Nanobody replacements against a metal-binding protein from Thermoprotei

The nanobody covers a surface of this Thermoprotei metal-binding protein where a helix rich in charged and polar side chains lies beside loops bearing leucines and aromatic rings. All structures and binding changes described here are computed predictions, not observations.

Target sequence: MQKWVQKMVRSARQYYKLCPYFDKKTLQCFLKLGGKCDRDGRFDTCHVFVEFLQSKYVEYKSKKRVLPMDFLDVTV

Starting nanobody: QLQLVESGGGLVQAGGSLRLSCTASGSPFMMGWFRQGPGKEREFVAYITTSSGTTYYADSVKGRFTISRDNAKNTLYLQMNSLKSEDTAVYYCAALSLDGVRKKVWGKGTRVTVSS

A model of the two together, with the target as the first chain:
Amino acid sequence: MQKWVQKMVRSARQYYKLCPYFDKKTLQCFLKLGGKCDRDGRFDTCHVFVEFLQSKYVEYKSKKRVLPMDFLDVTV
Amino acid sequence: QLQLVESGGGLVQAGGSLRLSCTASGSPFMMGWFRQGPGKEREFVAYITTSSGTTYYADSVKGRFTISRDNAKNTLYLQMNSLKSEDTAVYYCAALSLDGVRKKVWGKGTRVTVSS
Repeated sequence: MQKWVQKMVRSARQYYKLCPYFDKKTLQCFLKLGGKCDRDGRFDTCHVFVEFLQSKYVEYKSKKRVLPMDFLDVTV
Repeated sequence: QLQLVESGGGLVQAGGSLRLSCTASGSPFMMGWFRQGPGKEREFVAYITTSSGTTYYADSVKGRFTISRDNAKNTLYLQMNSLKSEDTAVYYCAALSLDGVRKKVWGKGTRVTVSS
């Protein structure tokens, strides 16, 4: 797991108990195109959540943008 | 800005095959296919993750449809085999923009007609 991604998972855990992309009412995950979450909203080892962060890392590097230091700045 | 262009729709006889393509102009995170049949609501067909290639299918297409992705071409495919009349629909490519993952981005759709 990329070092920055690990940092963002740790940062996100400081703000959220349940995955920020999990809808508790519908049990759907925004990151799965609205598909059902199979982890009851747990995200620290969620493959989909980690893939999202890895995709953001690649995007930031490809666009020569400064990597955010806090998860809240990733989701803007 | 993420944009999606579908192609490959057409008329096909029942039991036949067709391959749909969707080319993305941007950095998609998660890509998938939805479809809307006559008089029906848009329904999920399949998705694929852009990194690991993990796939998921609706029960109605499982075993007949295969979703895949060519990362170098930024292109999503849907191979549709053993087509049935109930597969007749407008097929929509959908994806998540990395800058707005709470809102799906949609293509304009490509029409598939399965004749008996």

Residues are numbered sequentially along each chain, not by an antibody scheme. Each design is compared with the parent sequence, the best one so far.

1. Q: What does M30I/T50V/S51R do to the starting nanobody? A: This design is predicted to bind more tightly and becomes the parent sequence. Binder I30 keeps methionine's contact with target L33 and adds neighbouring K32. Where serine only grazed target E51, R51 packs against it, forms a backbone hydrogen bond to it and also hydrogen-bonds to target Q54. V50 makes little contact, so the other two replacements are likelier contributors, though neither is isolated.

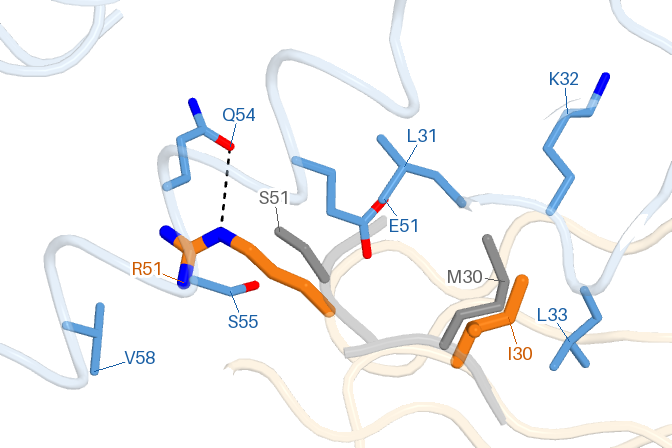
M30I and S51R near target K32, L33, E51 and Q54, with old side chains gray, new ones orange and target residues blue. Here and below, any dashes link polar atoms that lie close in one sampled model; a bond that most other predictions lack is treated as absent in the text.

2. Q: How does F29Y/T49N fare? A: It is predicted to bind much more weakly. Binder F29 lay against target L31, E51 and F52; tyrosine hydrogen-bonds to the F52 backbone and reaches S55 but leaves L31 and E51. N49 loses threonine's hydrogen bond to target E51. The added hydroxyl may draw the ring out of its hydrophobic seat.

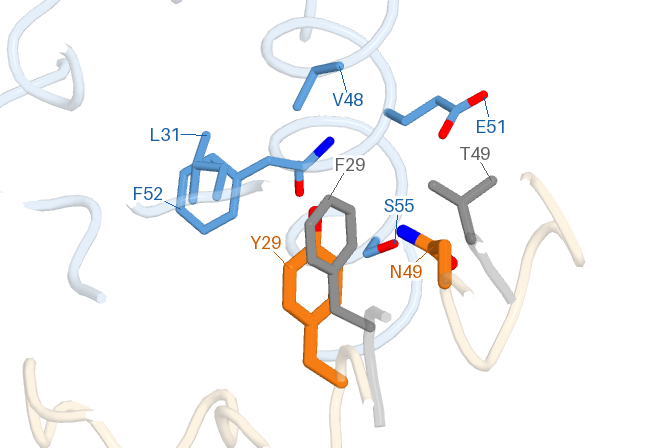
F29Y and T49N beside target L31, E51, F52 and S55.

3. Q: What follows from F29V/L96F? A: The pair is predicted to be severely damaging. In the parent sequence both binder residues touch target L31, and L96 also meets target L33. No reliable binding arrangement emerges, so the new contacts are unknown; valine may be too short, or phenylalanine too bulky.

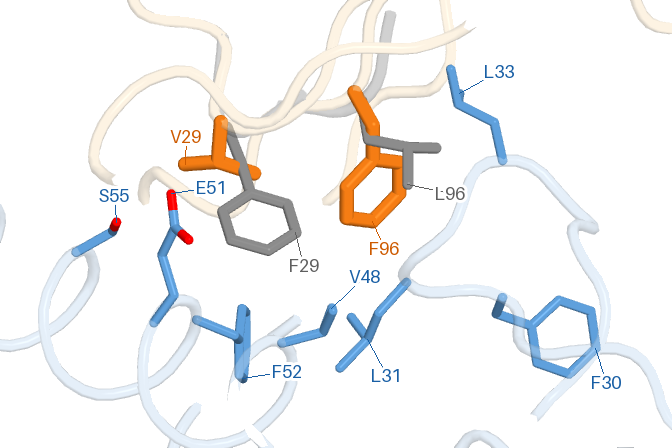
F29V and L96F laid onto the parent's pose near target L31, L33 and F52.

4. Q: And T49D/S52P/D99E? A: Much weaker binding is predicted. Binder T49 and S52 both hydrogen-bonded to target E51, while D99 only brushed target V76. The new complex is uncertain, but aspartate could repel E51, and proline has no hydrogen-bond donor to offer it.

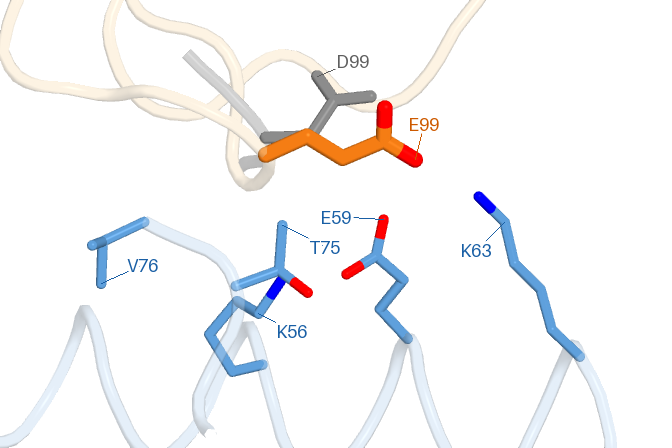
D99E with target K56, E59, K63 and V76.

5. Q: What is the effect of M31W/V101Y? A: The design is predicted to bind far more weakly. Binder M31 scarcely met target L33, whereas V101 sat among target Y21, L31, F52 and V76. Either large ring might cause crowding, though there is no dependable structure to show it.

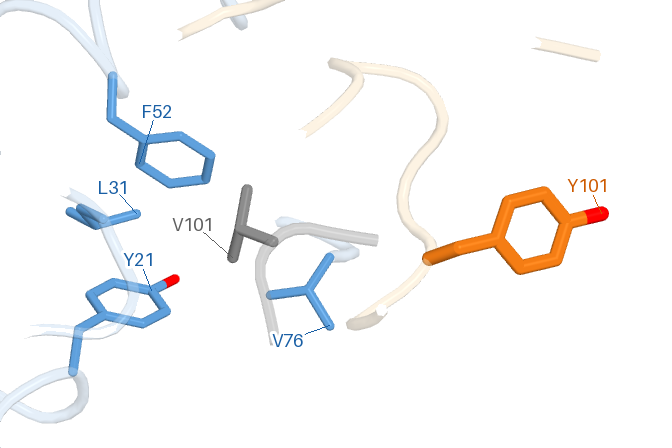
V101Y overlaid on the parent's pose among target Y21, L31, F52 and V76.

6. Q: What happens with F29K/R102V? A: These replacements are predicted to be highly damaging, and the binder's placement becomes uncertain. Lysine brings a charge where phenylalanine met hydrophobic target L31 and F52. Valine's side chain cannot reproduce arginine's hydrogen bond to the target P20 backbone and may fall short of neighbouring Y21.

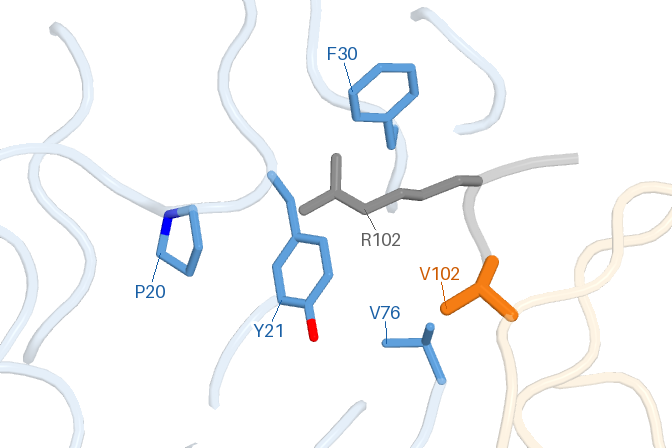
R102V on the parent's pose beside target P20 and Y21.

7. Q: How does M31F/S52E compare? A: It is predicted to bind more weakly. Binder position 31 still hardly reaches target L33. E52 keeps the backbone hydrogen bond to target E51 and gains one to target H47, but swaps serine's side-chain bond to E51 for a nearby like charge. Repulsion is a plausible cost, although contacts also shift around binder V101.

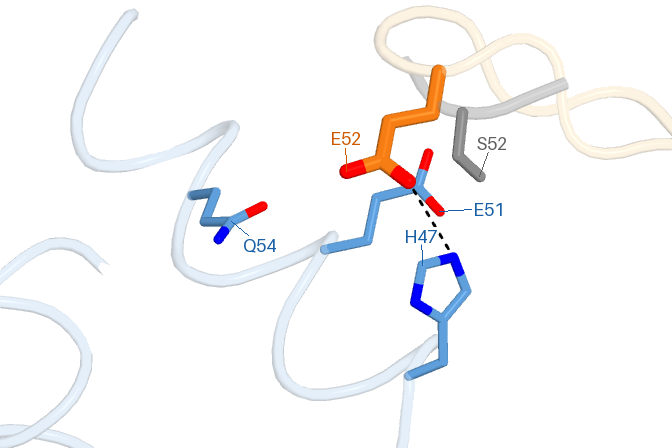
S52E next to target H47, E51 and Q54.

8. Q: What comes of S52N/V101P? A: This design is predicted to bind far more tightly and is the new parent sequence. Binder N52 retains both hydrogen bonds to target E51 and adds packing, its neutral amide suiting the carboxylate. P101 gives up valine's contacts, while binder L96 gains target F30 and binder D99 forms a salt bridge with target K63, despite nearing acidic E59. Proline may reshape the loop, but the two effects cannot be separated.

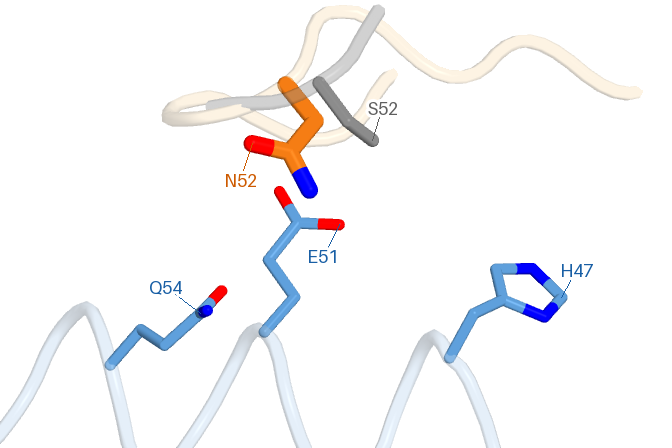
S52N next to target H47, E51 and Q54.

9. Q: What does F29L/R102K change? A: The pair is predicted to be very damaging, leaving no trustworthy model of the complex. Binder F29 covered target L31, V48, E51 and F52, and R102 bonded to the target P20 backbone while resting on Y21, F30 and V76. Hydrophobicity and charge are conserved, suggesting that the flat ring, the guanidinium group or both matter.

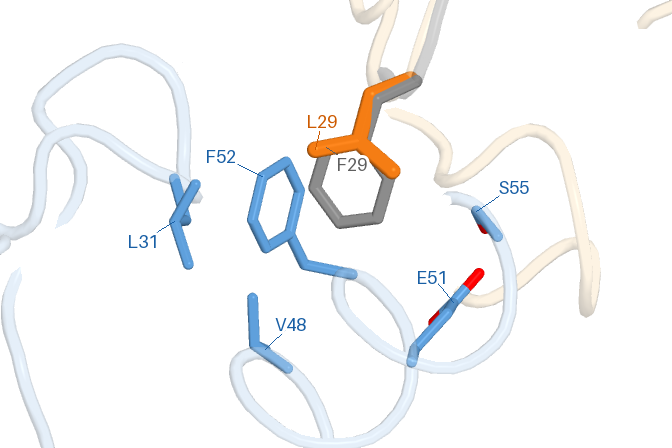
F29L placed on the parent's pose near target L31, V48, E51 and F52.

10. Q: What about R51K/A95L/R102E? A: It is predicted to bind much more weakly. Binder K51 keeps target Q54 but loses E51, and E102 holds none of arginine's contacts around target P20 and Y21. L95, like alanine, only skims target L33, which binder L96 now leaves. Any of these losses could contribute.

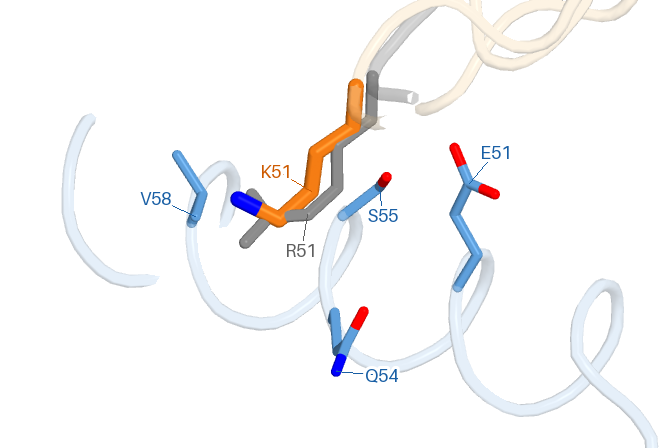
R51K alongside target E51 and Q54.

11. Q: How does M31I/Y47L turn out? A: A large loss of binding is predicted, with no settled position for the binder. Its Y47 lay against target K32, while M31 was marginal to target L33. Leucine may miss the lysine, or branched isoleucine may disturb the nanobody itself.

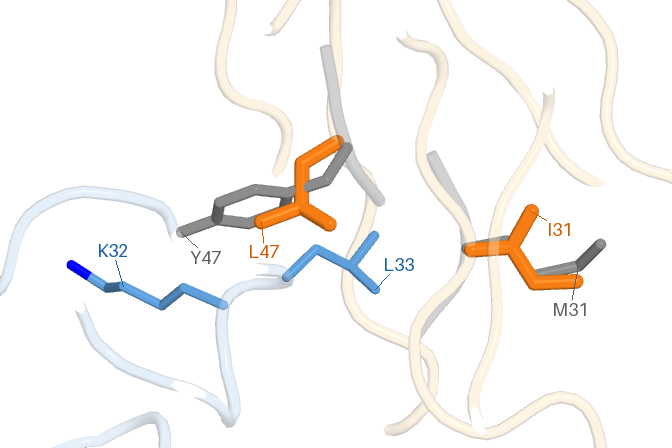
Y47L and M31I superimposed on the parent's pose by target K32 and L33.

12. Q: What results from T49N/L96Y? A: The combination is predicted to be strongly damaging. Binder T49 bonded to target E51, and L96 nestled against target F30, L31 and L33. The new contacts cannot be assigned, but a larger ring with a polar tip may fit that hydrophobic patch poorly.

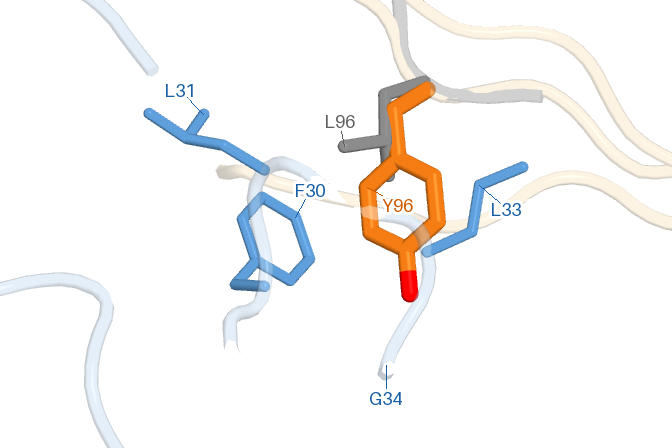
L96Y laid onto the parent's pose at target F30, L31 and L33.

13. Q: And V50T/R51H? A: This design is predicted to bind more weakly. Binder position 50 stays peripheral. H51 still touches target E51 and Q54 but lacks the backbone hydrogen bond, and binder F29 and R102 lose target V48 and V76, respectively. Shorter, mostly neutral histidine probably suits the glutamate less than arginine does.

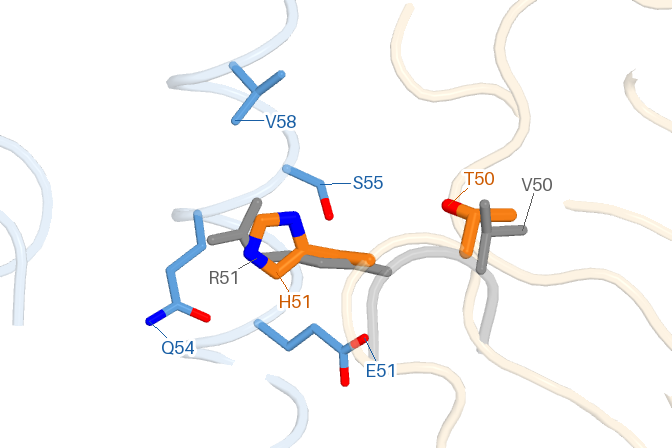
R51H and V50T near target E51 and Q54.

14. Q: Where does I30M/R51L lead? A: It is predicted to be damaging. Binder M30 adds target L31 to isoleucine's contacts, but L51 loses target E51 and retains only Q54. The salt bridge from binder D99 to target K63 also disappears. The lost polar contacts may outweigh gains elsewhere, including a D99 bridge to target K56.

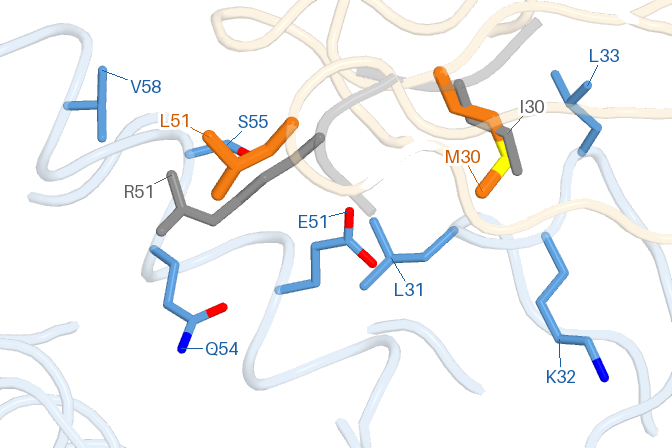
R51L and I30M with target L31, K32, L33, E51 and Q54.

15. Q: How does P28T/T49F fare? A: The pair is predicted to be advantageous and is carried into the parent sequence. Binder F49 trades threonine's hydrogen bond to target E51 for hydrophobic packing on target V48. Binder R51 exchanges its backbone bond to E51 for a salt bridge, and F29 shifts from target V48 to S55. Position 28 has no lasting contact before or after, so F49 seems the likelier cause, though T28 could affect loop shape.

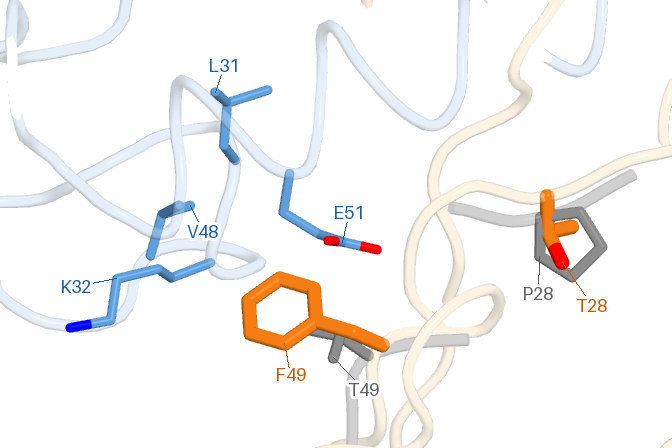
T49F and P28T with target L31, K32, V48 and E51.

16. Q: What is the effect of I30M/R51G/G100N? A: The design is predicted to bind far more weakly. Binder M30 keeps target L33 but loses K32, and glycine at 51 gives up the salt bridge to target E51 and the packing on Q54. N100 loses glycine's faint contact with target V76. Removing arginine is plausibly the main cost.

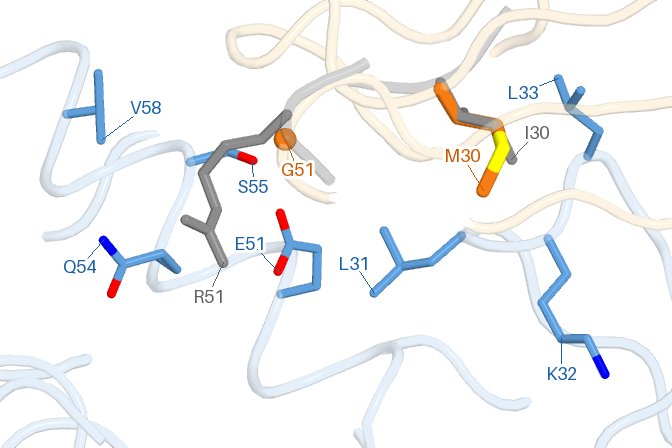
I30M and R51G near target K32, L33, E51 and Q54.

The best design overall is design 15, which carries P28T/M30I/T49F/T50V/S51R/S52N/V101P. It is predicted to bind far more tightly than the start, with a confidently modelled interface.

Final sequence: QLQLVESGGGLVQAGGSLRLSCTASGSTFIMGWFRQGPGKEREFVAYIFVRNGTTYYADSVKGRFTISRDNAKNTLYLQMNSLKSEDTAVYYCAALSLDGPRKKVWGKGTRVTVSS

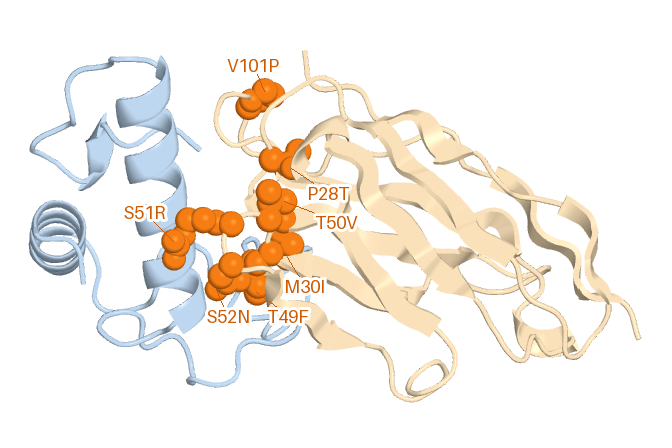
The whole final complex, with the target pale blue, the binder pale orange and side chains that differ from the start as orange spheres.

Against this target, the predictions favor hydrophobic cover: binder F29 on target L31 and F52, L96 on target F30, L31 and L33, and F49 on target V48. Binder I30, F34, Y47 and K104 complete the packing around target K32 and L33.

They also favor a positive side chain and a neutral hydrogen-bond donor, binder R51 and N52, at target E51. In the binder's long loop, L98 lies along the target helix, D99 pairs with target K63 and R102 reaches the target P20 backbone, while proline fits at 101 without steady contact.

The predictions argue against acids near target E51, smaller or more polar residues at binder 29, aromatic rings at 96 or 101, and replacing either R51 or R102. Because every design combines replacements, each of these single-position preferences remains an inference.